The target is an AlpA family transcriptional regulator from Pelomonas saccharophila.

Target sequence: MARLLRIESVLAQTGQARTTHYECVAAGTMTSPIKIGPRASAWPDDEVDAIVKARIGGATDDDLRRLVTRLHAERKALAAQREASHAA

Starting nanobody (VHH), numbered sequentially along the chain: QVQLQESGGGLVQAGGSLKLSCTASGLIDSLYSMGWFRQIARKKREFVASINLILSRTNYLDSVKGRFIISRDDAKNTLYLQMNSLKPEDTAVYYCAAQARFSLDNSPEAYDYWGQGTQVTVSS

The two are predicted to dock like this:
């Protein structure tokens, strides 16, 4: 089950300060936010969970960048799957 | 939507070697880990070896460490298991498996895709 998490929930799961979280987004070691409104952003909970588990497993920054790249590609694949489903 | 196809099984004498192959096709960019399991009739599938594709880390069943080597050819999307110093106890159906979600768990329940298996028989 996927949920969209607002920043406070994300920080509770990662244990990071807000500034560190956004530094990770900029460095590609956290996924980029999804806009859910004009001034509202969120992160899919399964992506946050994967990143936390990778850190627990001893992931390097390069490992995390690879993971983030894969997670972003999965977002794109979900969008394409939804289009195919809707067209049918 | 990943298909896994094993090959390389067969009959070999104790002390011998075999190399198993597993070719992945379909949505292979979705895979986070690949591994090998084995099953003796009427027993649960037993973890043998895995590669985590994110962490670039291998894990082995203790009884096969030093004898079995897991590897992957990224260009061919093929997973290998080099099995050396084979024992009659290694006789089993060997399965290729893959995880489509990030996980550190190597139980069979953590694997989303499975091949049909290839028989390895080690004679004494």
């Amino acid at each position: 089950m996927a949920r969209l998490l607002r920043i406070e929930s994300v920080l509770a799961q990662t244990g990071q300060a807000r500034t560190t979280h956004y530094e990770c987004v900029a460095a590609g070691t956290m996924t980029s936010p999804i806009k859910i409104g004009p001034r509202a952003s969120a992160w899919p909970d399964d992506e946050v969970d994967a990143i936390v588990k990778a850190r627990i497993g001893g992931a390097t920054d390069d490992d995390l960048r690879r993971l983030v790249t894969r997670l972003h590609a999965e977002r794109k694949a979900l969008a394409a799957q939804r289009e195919a489903s809707h067209a049918a | 939507q990943v298909q896994l196809q094993e090959s390389g099984g067969g009959l070999v004498q104790a002390g011998g070697s075999l190399k198993l192959s597993c070719t992945a096709s379909g949505l292979i960019d979705s895979l986070y880990s690949m591994g090998w399991f084995r099953q003796i009739a009427r027993k649960k599938r037993e973890f043998v070896a895995s590669i985590n594709l994110i962490l670039s880390r291998t894990n082995y069943l203790d009884s096969v460490k030093g004898r079995f080597i897991i590897s992957r050819d990224d260009a061919k999307n093929t997973l290998y298991l080099q099995m050396n110093s084979l024992k009659p106890e290694d006789t089993a159906v060997y399965y290729c498996a893959a995880q489509a979600r990030f996980s550190l768990d190597n139980s069979p329940e953590a694997y989303d895709y499975w091949g049909q298996g290839t028989q390895v028989t080690v004679s004494s």

All structures and outcomes described here come from model predictions, and none has been measured experimentally.

## Variant 1: I54K

In the starting design, the initial baseline, CDR2 residue I54 packs against target D63 and R70 and makes a backbone hydrogen bond to target R66. I54K is predicted to weaken binding greatly and is not kept. No reliable pose emerges. Lysine probably sacrifices branched hydrophobic packing while bringing a positive charge near two arginines.

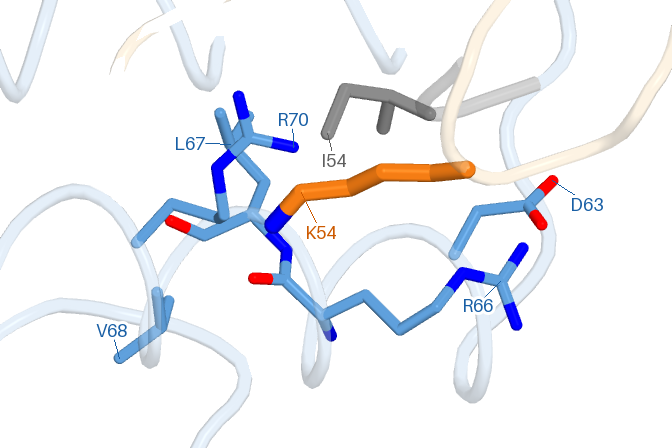
I54K overlaid on the baseline pose near target D63, R66, L67 and R70, with the old side chain gray, the new one orange and target residues blue. The close-ups each come from a single predicted structure, whose polar contacts are dashed; some don't hold up in repeat predictions, and the text doesn't count them.

## Variant 2: S30G, S56R, F102L

Binder S30 (CDR1) grazes target R70, binder S56 (CDR2) has no stable contact, and binder F102 (CDR3) packs against target A50, K53 and A54. The triple variant is predicted to bind more weakly and is dropped. Its placement is uncertain. Losing the aromatic ring could matter, but the three effects cannot be separated.

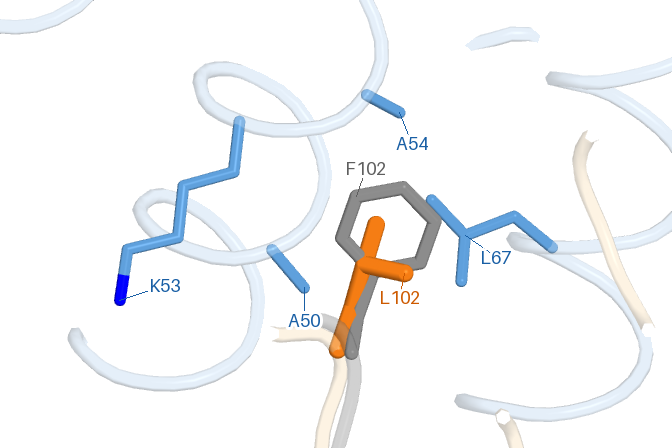
F102L with target A50, K53, A54 and L67.

## Variant 3: I54F

Phenylalanine replaces binder I54, which lies against target D63 and R70. A large reduction in affinity is expected, so the baseline stands. The model finds no convincing pose. Because phenylalanine is also hydrophobic, the result suggests that size and shape matter on this stretch of target helix.

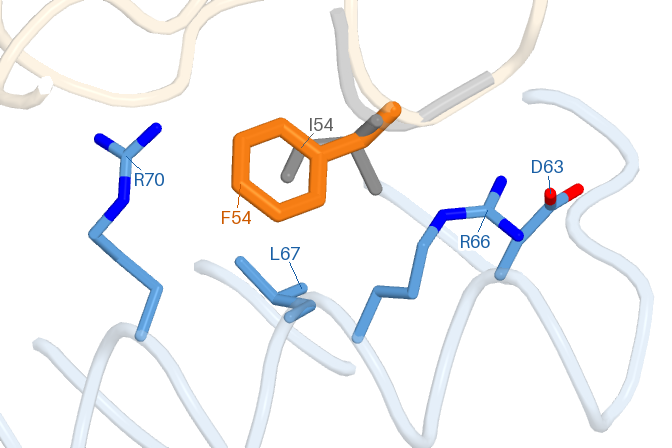
I54F with target D63, R66, L67 and R70.

## Variant 4: F102V

Valine replaces the binder ring that covers target A50, K53 and A54. This variant is predicted to bind far more weakly and is discarded. It cannot be placed reliably. Two alanines and a lysine's hydrocarbon stem offer a nonpolar surface that valine is probably too short to cover.

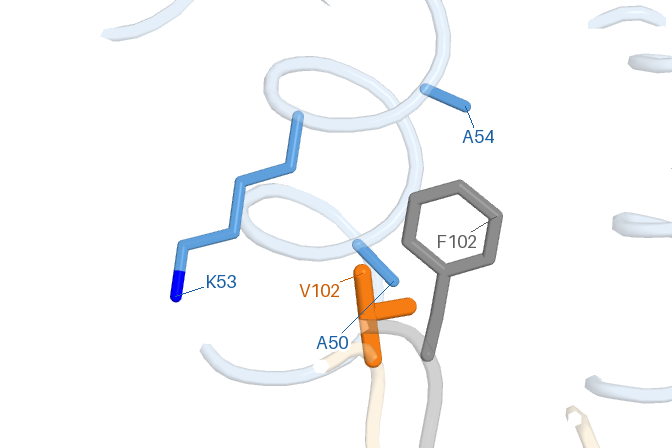
F102V with target A50, K53 and A54.

## Variant 5: D29S, I54F, R57I

Binder D29 (CDR1) makes a backbone hydrogen bond to target R70, binder I54 packs against target D63 and R70, and binder R57 (CDR2) hydrogen-bonds to the backbone of target G57. Together the mutations are expected to reduce affinity sharply, and none is retained. The pose is unresolved. I54F alone gives a large predicted loss, so little can be inferred about the other two.

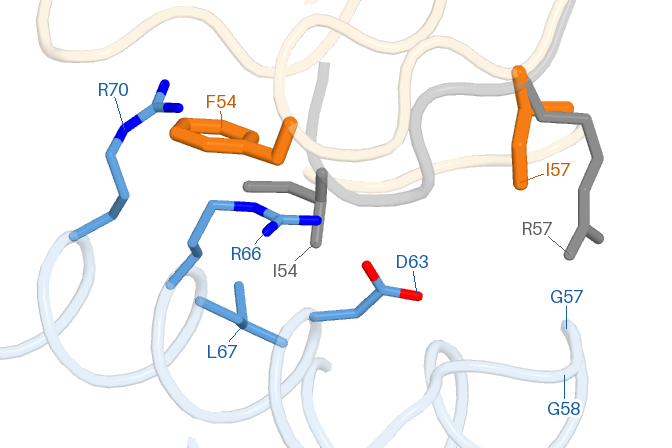
I54F and R57I overlaid on the baseline pose near target G57, G58, D63, R66, L67 and R70.

## Variant 6: D29T, S30D, S56G

Of these binder residues, D29 hydrogen-bonds through the backbone to target R70, S30 brushes that arginine, and S56 has no regular partner. The combination is predicted to weaken binding severely, leaving the baseline unchanged. No dependable pose is found, and the sparse original contacts do not explain so large a loss.

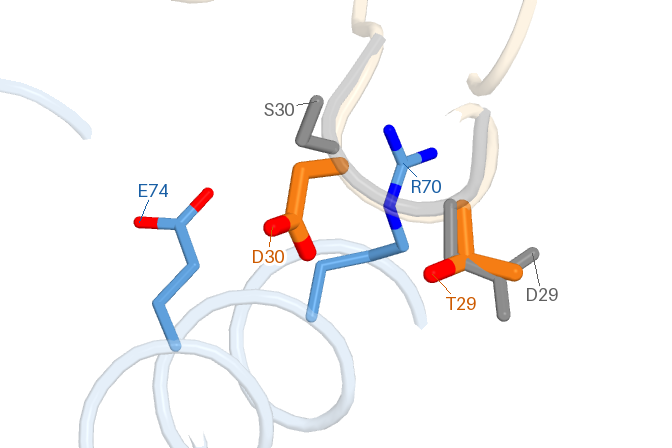
S30D and D29T overlaid on the baseline pose near target R70 and E74.

## Variant 7: L104Y

Binder L104 (CDR3) makes only light contact with target K53 and G57. With tyrosine here, the nanobody is predicted to bind much more weakly, and leucine stays. The complex is poorly defined. A bulky ring may not fit where the target helix gives way to a loop.

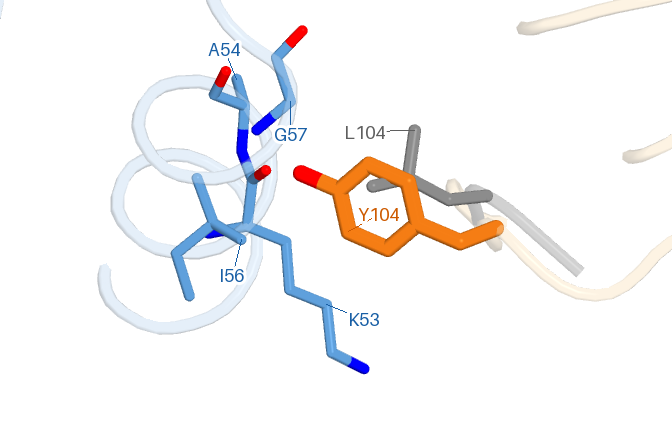
L104Y overlaid on the baseline pose near target K53, A54, I56 and G57.

## Variant 8: L55H

Binder L55 (CDR2) packs against A59 in the target loop and D63 in the following helix. L55H is expected to reduce affinity substantially and is set aside. No trustworthy pose results. A flat, polar imidazole is probably a poor substitute for leucine's aliphatic surface against the alanine.

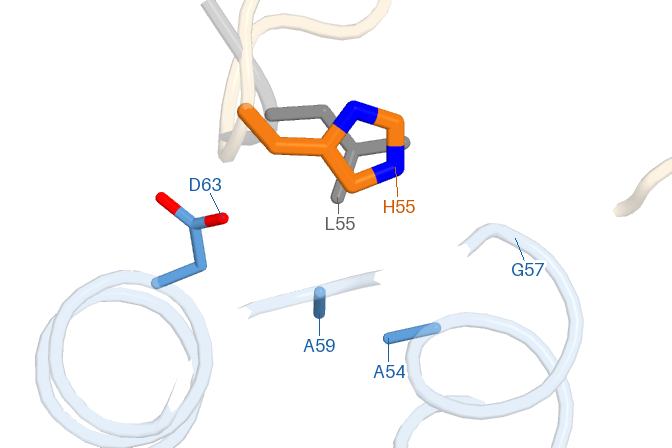
L55H with target A54, G57, A59 and D63.

## Variant 9: I54Y

Tyrosine takes the place of binder I54, beside target D63, R66 and R70. The prediction is for far weaker binding, so isoleucine remains. The variant has no well-defined pose. As with phenylalanine, the ring is likely too bulky, and the added hydroxyl evidently does not compensate.

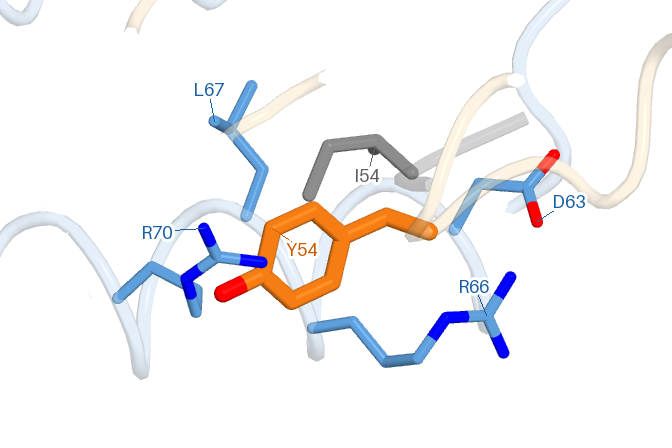
I54Y overlaid on the baseline pose near target D63, R66, L67 and R70.

## Variant 10: F102K

This mutation puts a positive charge where binder F102 meets target A50, K53 and A54. It is predicted to weaken binding markedly and is not adopted. The binder's position is uncertain. Lysine lacks the ring's broad nonpolar face and may also be repelled by target K53.

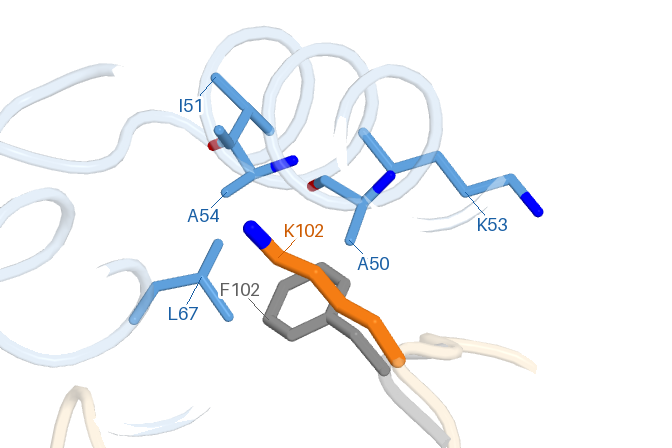
F102K overlaid on the baseline pose near target A50, I51, K53, A54 and L67.

## Variant 11: L31S

Binder L31 (CDR1) engages target R70 through a backbone hydrogen bond. L31S is expected to enhance affinity and becomes the baseline. Serine preserves that bond, and binder R57 gains a hydrogen bond to the backbone of target G58. Removing a leucine with no evident packing role may let the binder settle more favorably.

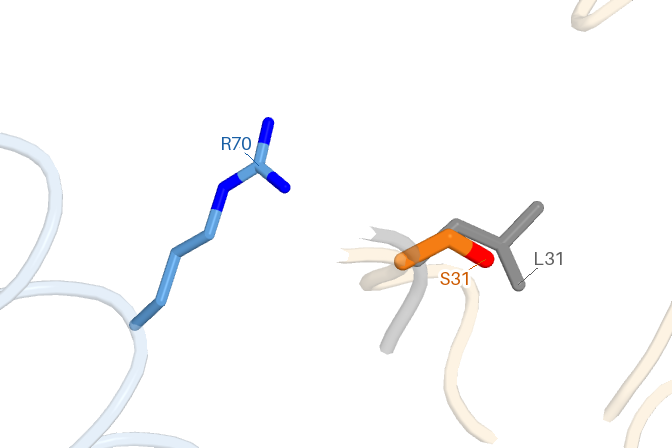
L31S with target R70.

## Variant 12: A100G

Binder A100 (CDR3) sits at the margin of the interface, just reaching target E74. Predicted affinity is essentially unchanged by A100G, and the baseline keeps alanine. Glycine makes the same faint contact, suggesting that the methyl group contributes little.

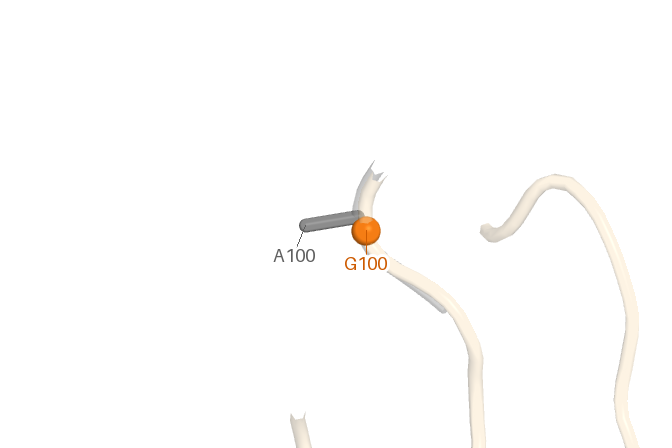
A100G, with no target residue near enough to be drawn.

## Variant 13: L55F

In the current baseline, binder L55 rests against target G57, A59 and D63. Phenylalanine is expected to reduce affinity greatly and is not carried forward. No credible pose is obtained. With both a polar and a nonpolar ring disfavored, this site appears to select for leucine's shape.

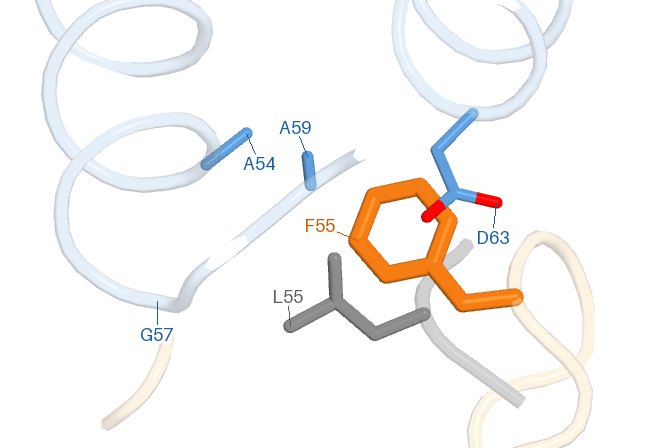
L55F with target A54, G57, A59 and D63.

## Variant 14: I28V, S30T, S56K

Binder I28 (CDR1) and S56 lack persistent target contacts, while binder S30 skims target R70 and E74. This variant is predicted to bind far more weakly, and the baseline holds. The pose changes, and none of the new residues contacts the target consistently. Altered CDR1 conformation is a possible cause, but the contacts do not single out a mutation.

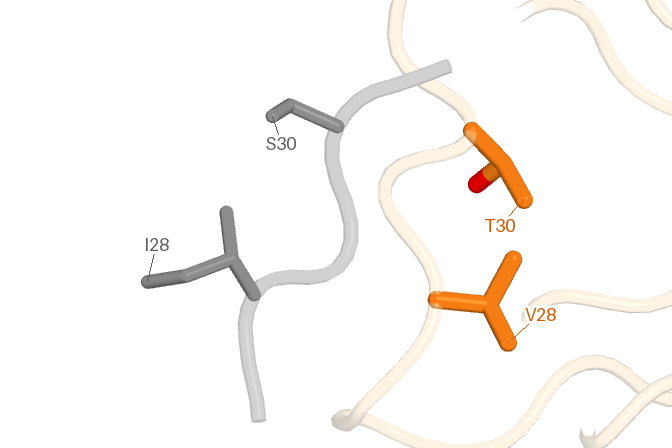
S30T and I28V, with the baseline binder overlaid on the new pose and no target residue near enough to be drawn.

## Variant 15: S30T, S56K, A100G

Binder S30 lightly touches target R70 and E74, binder S56 has no steady partner, and binder A100 grazes target E74. These mutations are predicted to strengthen binding, and all three enter the baseline. Binder T30 brushes target R70, binder G100 still grazes target E74, and binder L55 loses its packing on target G57. Binder K56 now packs against target R66, where hydrocarbon contact may offset the repulsion between like charges.

No single mutation can be credited. Variant 14 shares S30T and S56K, so either I28V is harmful or the pair depends on A100G.

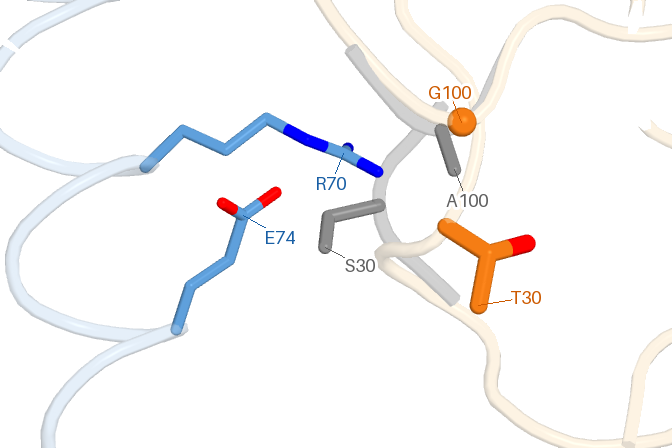
S30T and A100G with target R70 and E74.

## Variant 16: F102D

Binder F102 now packs against target L67 as well as A50, K53 and A54. Aspartate is predicted to weaken binding drastically, so phenylalanine is retained. The model cannot settle on a pose. Since both charges are disfavored here, nonpolar coverage probably matters more than a possible salt bridge to target K53.

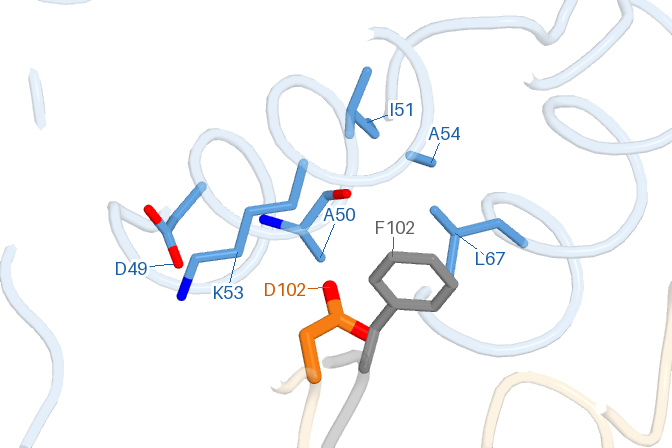
F102D overlaid on the baseline pose near target D49, A50, K53, A54 and L67.

## Variant 17: D29Q

In this baseline, binder D29 makes only glancing contact with target R70 and A73. The D29Q variant is predicted to bind more tightly and takes over as the baseline. Glutamine has no stable target contact, so direct interactions do not explain the gain. Removing the charge may affect CDR1 indirectly.

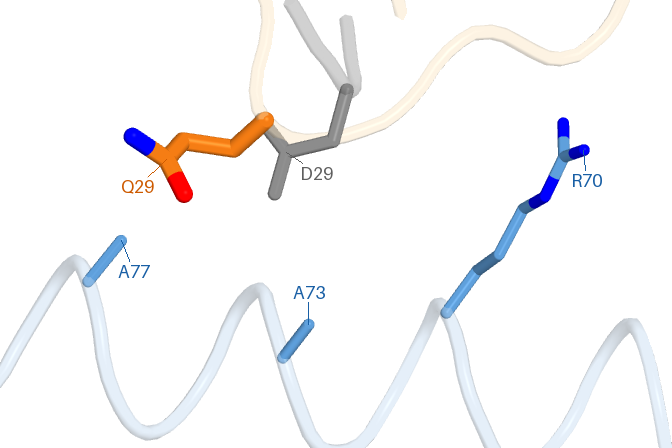
D29Q with target R70, A73 and A77.

## Variant 18: L53Q, I54D, L55Y

In CDR2, L53 brushes target R66 and R70, and L55 packs against target A59 and D63. Between them, binder I54 packs against target D63, R66, L67 and R70, with a backbone hydrogen bond to R66. Replacing all three is expected to reduce affinity severely, and the variant is dropped. No reliable pose remains. Losing aliphatic packing at binder positions 54 and 55 would fit the single mutations, although the contributions are not isolated.

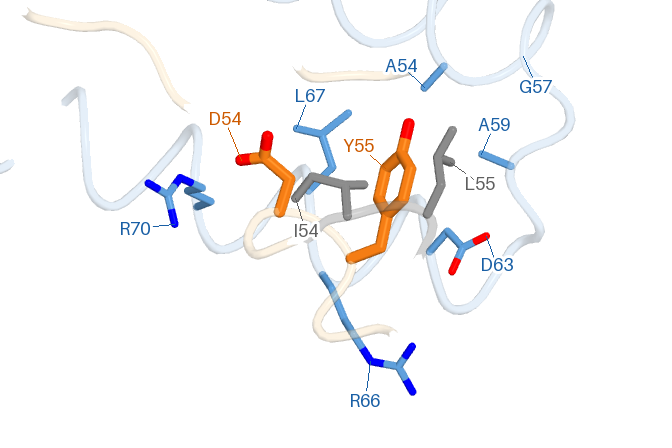
I54D and L55Y with target G57, A59, D63, R66, L67 and R70.

## Variant 19: L104P

Binder L104 packs against target G57 in this baseline. Proline is predicted to weaken binding and is not kept. It packs against target K53 instead. The shorter, rigid residue may fail to reach the target loop or may constrain CDR3 unfavorably.

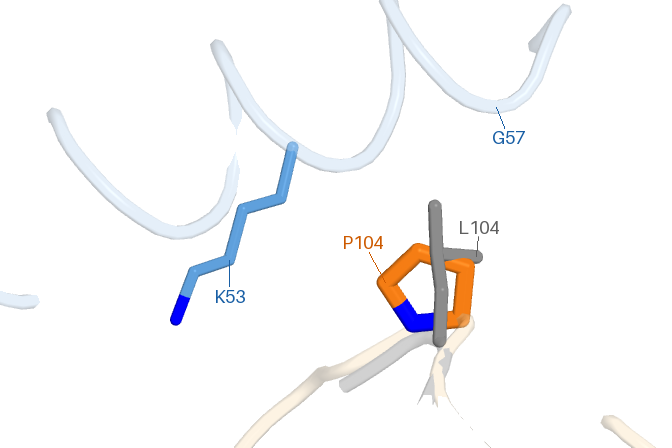
L104P with target K53 and G57.

## Final design and target preferences

The best design is variant 17, which carries D29Q, S30T, L31S, S56K and A100G. It has a confidently modelled interface and is predicted to bind far more tightly than the starting nanobody.

Final sequence: QVQLQESGGGLVQAGGSLKLSCTASGLIQTSYSMGWFRQIARKKREFVASINLILKRTNYLDSVKGRFIISRDDAKNTLYLQMNSLKPEDTAVYYCAAQGRFSLDNSPEAYDYWGQGTQVTVSS

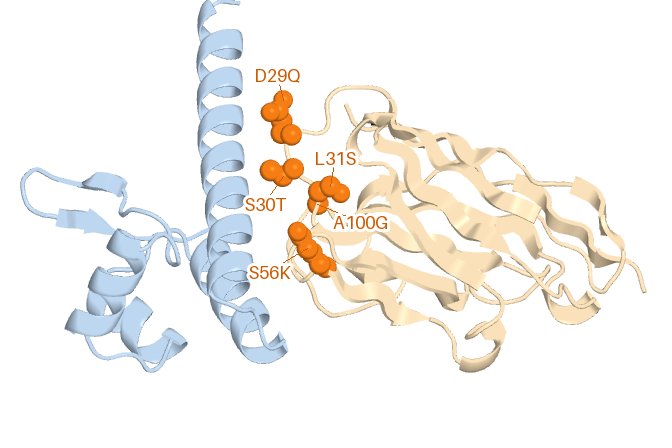
The final complex, with the target pale blue, the binder pale orange and side chains that differ from the start shown as orange spheres.

The predictions favor closely fitted hydrophobic side chains at three binder positions. Position 54 prefers isoleucine against target D63, R66, L67 and R70, position 55 leucine against target A59 and D63, and position 102 phenylalanine against target K53, A54 and L67. At binder position 104, leucine against target G57 is favored over tyrosine or proline.

Polar contacts surround this core. Binder S31 makes a backbone hydrogen bond to target R70, and binder R57 hydrogen-bonds to the backbone of target G57 and G58. Binder Y32, which is never mutated, packs against target L67 and E74 and hydrogen-bonds to the latter. The predicted gains arise around the core, from serine at binder position 31, glutamine at 29, and T30, K56 and G100 as a set.

The predictions argue against rings at binder positions 54 and 55, charges at 54 and 102, and a smaller aliphatic residue at 102.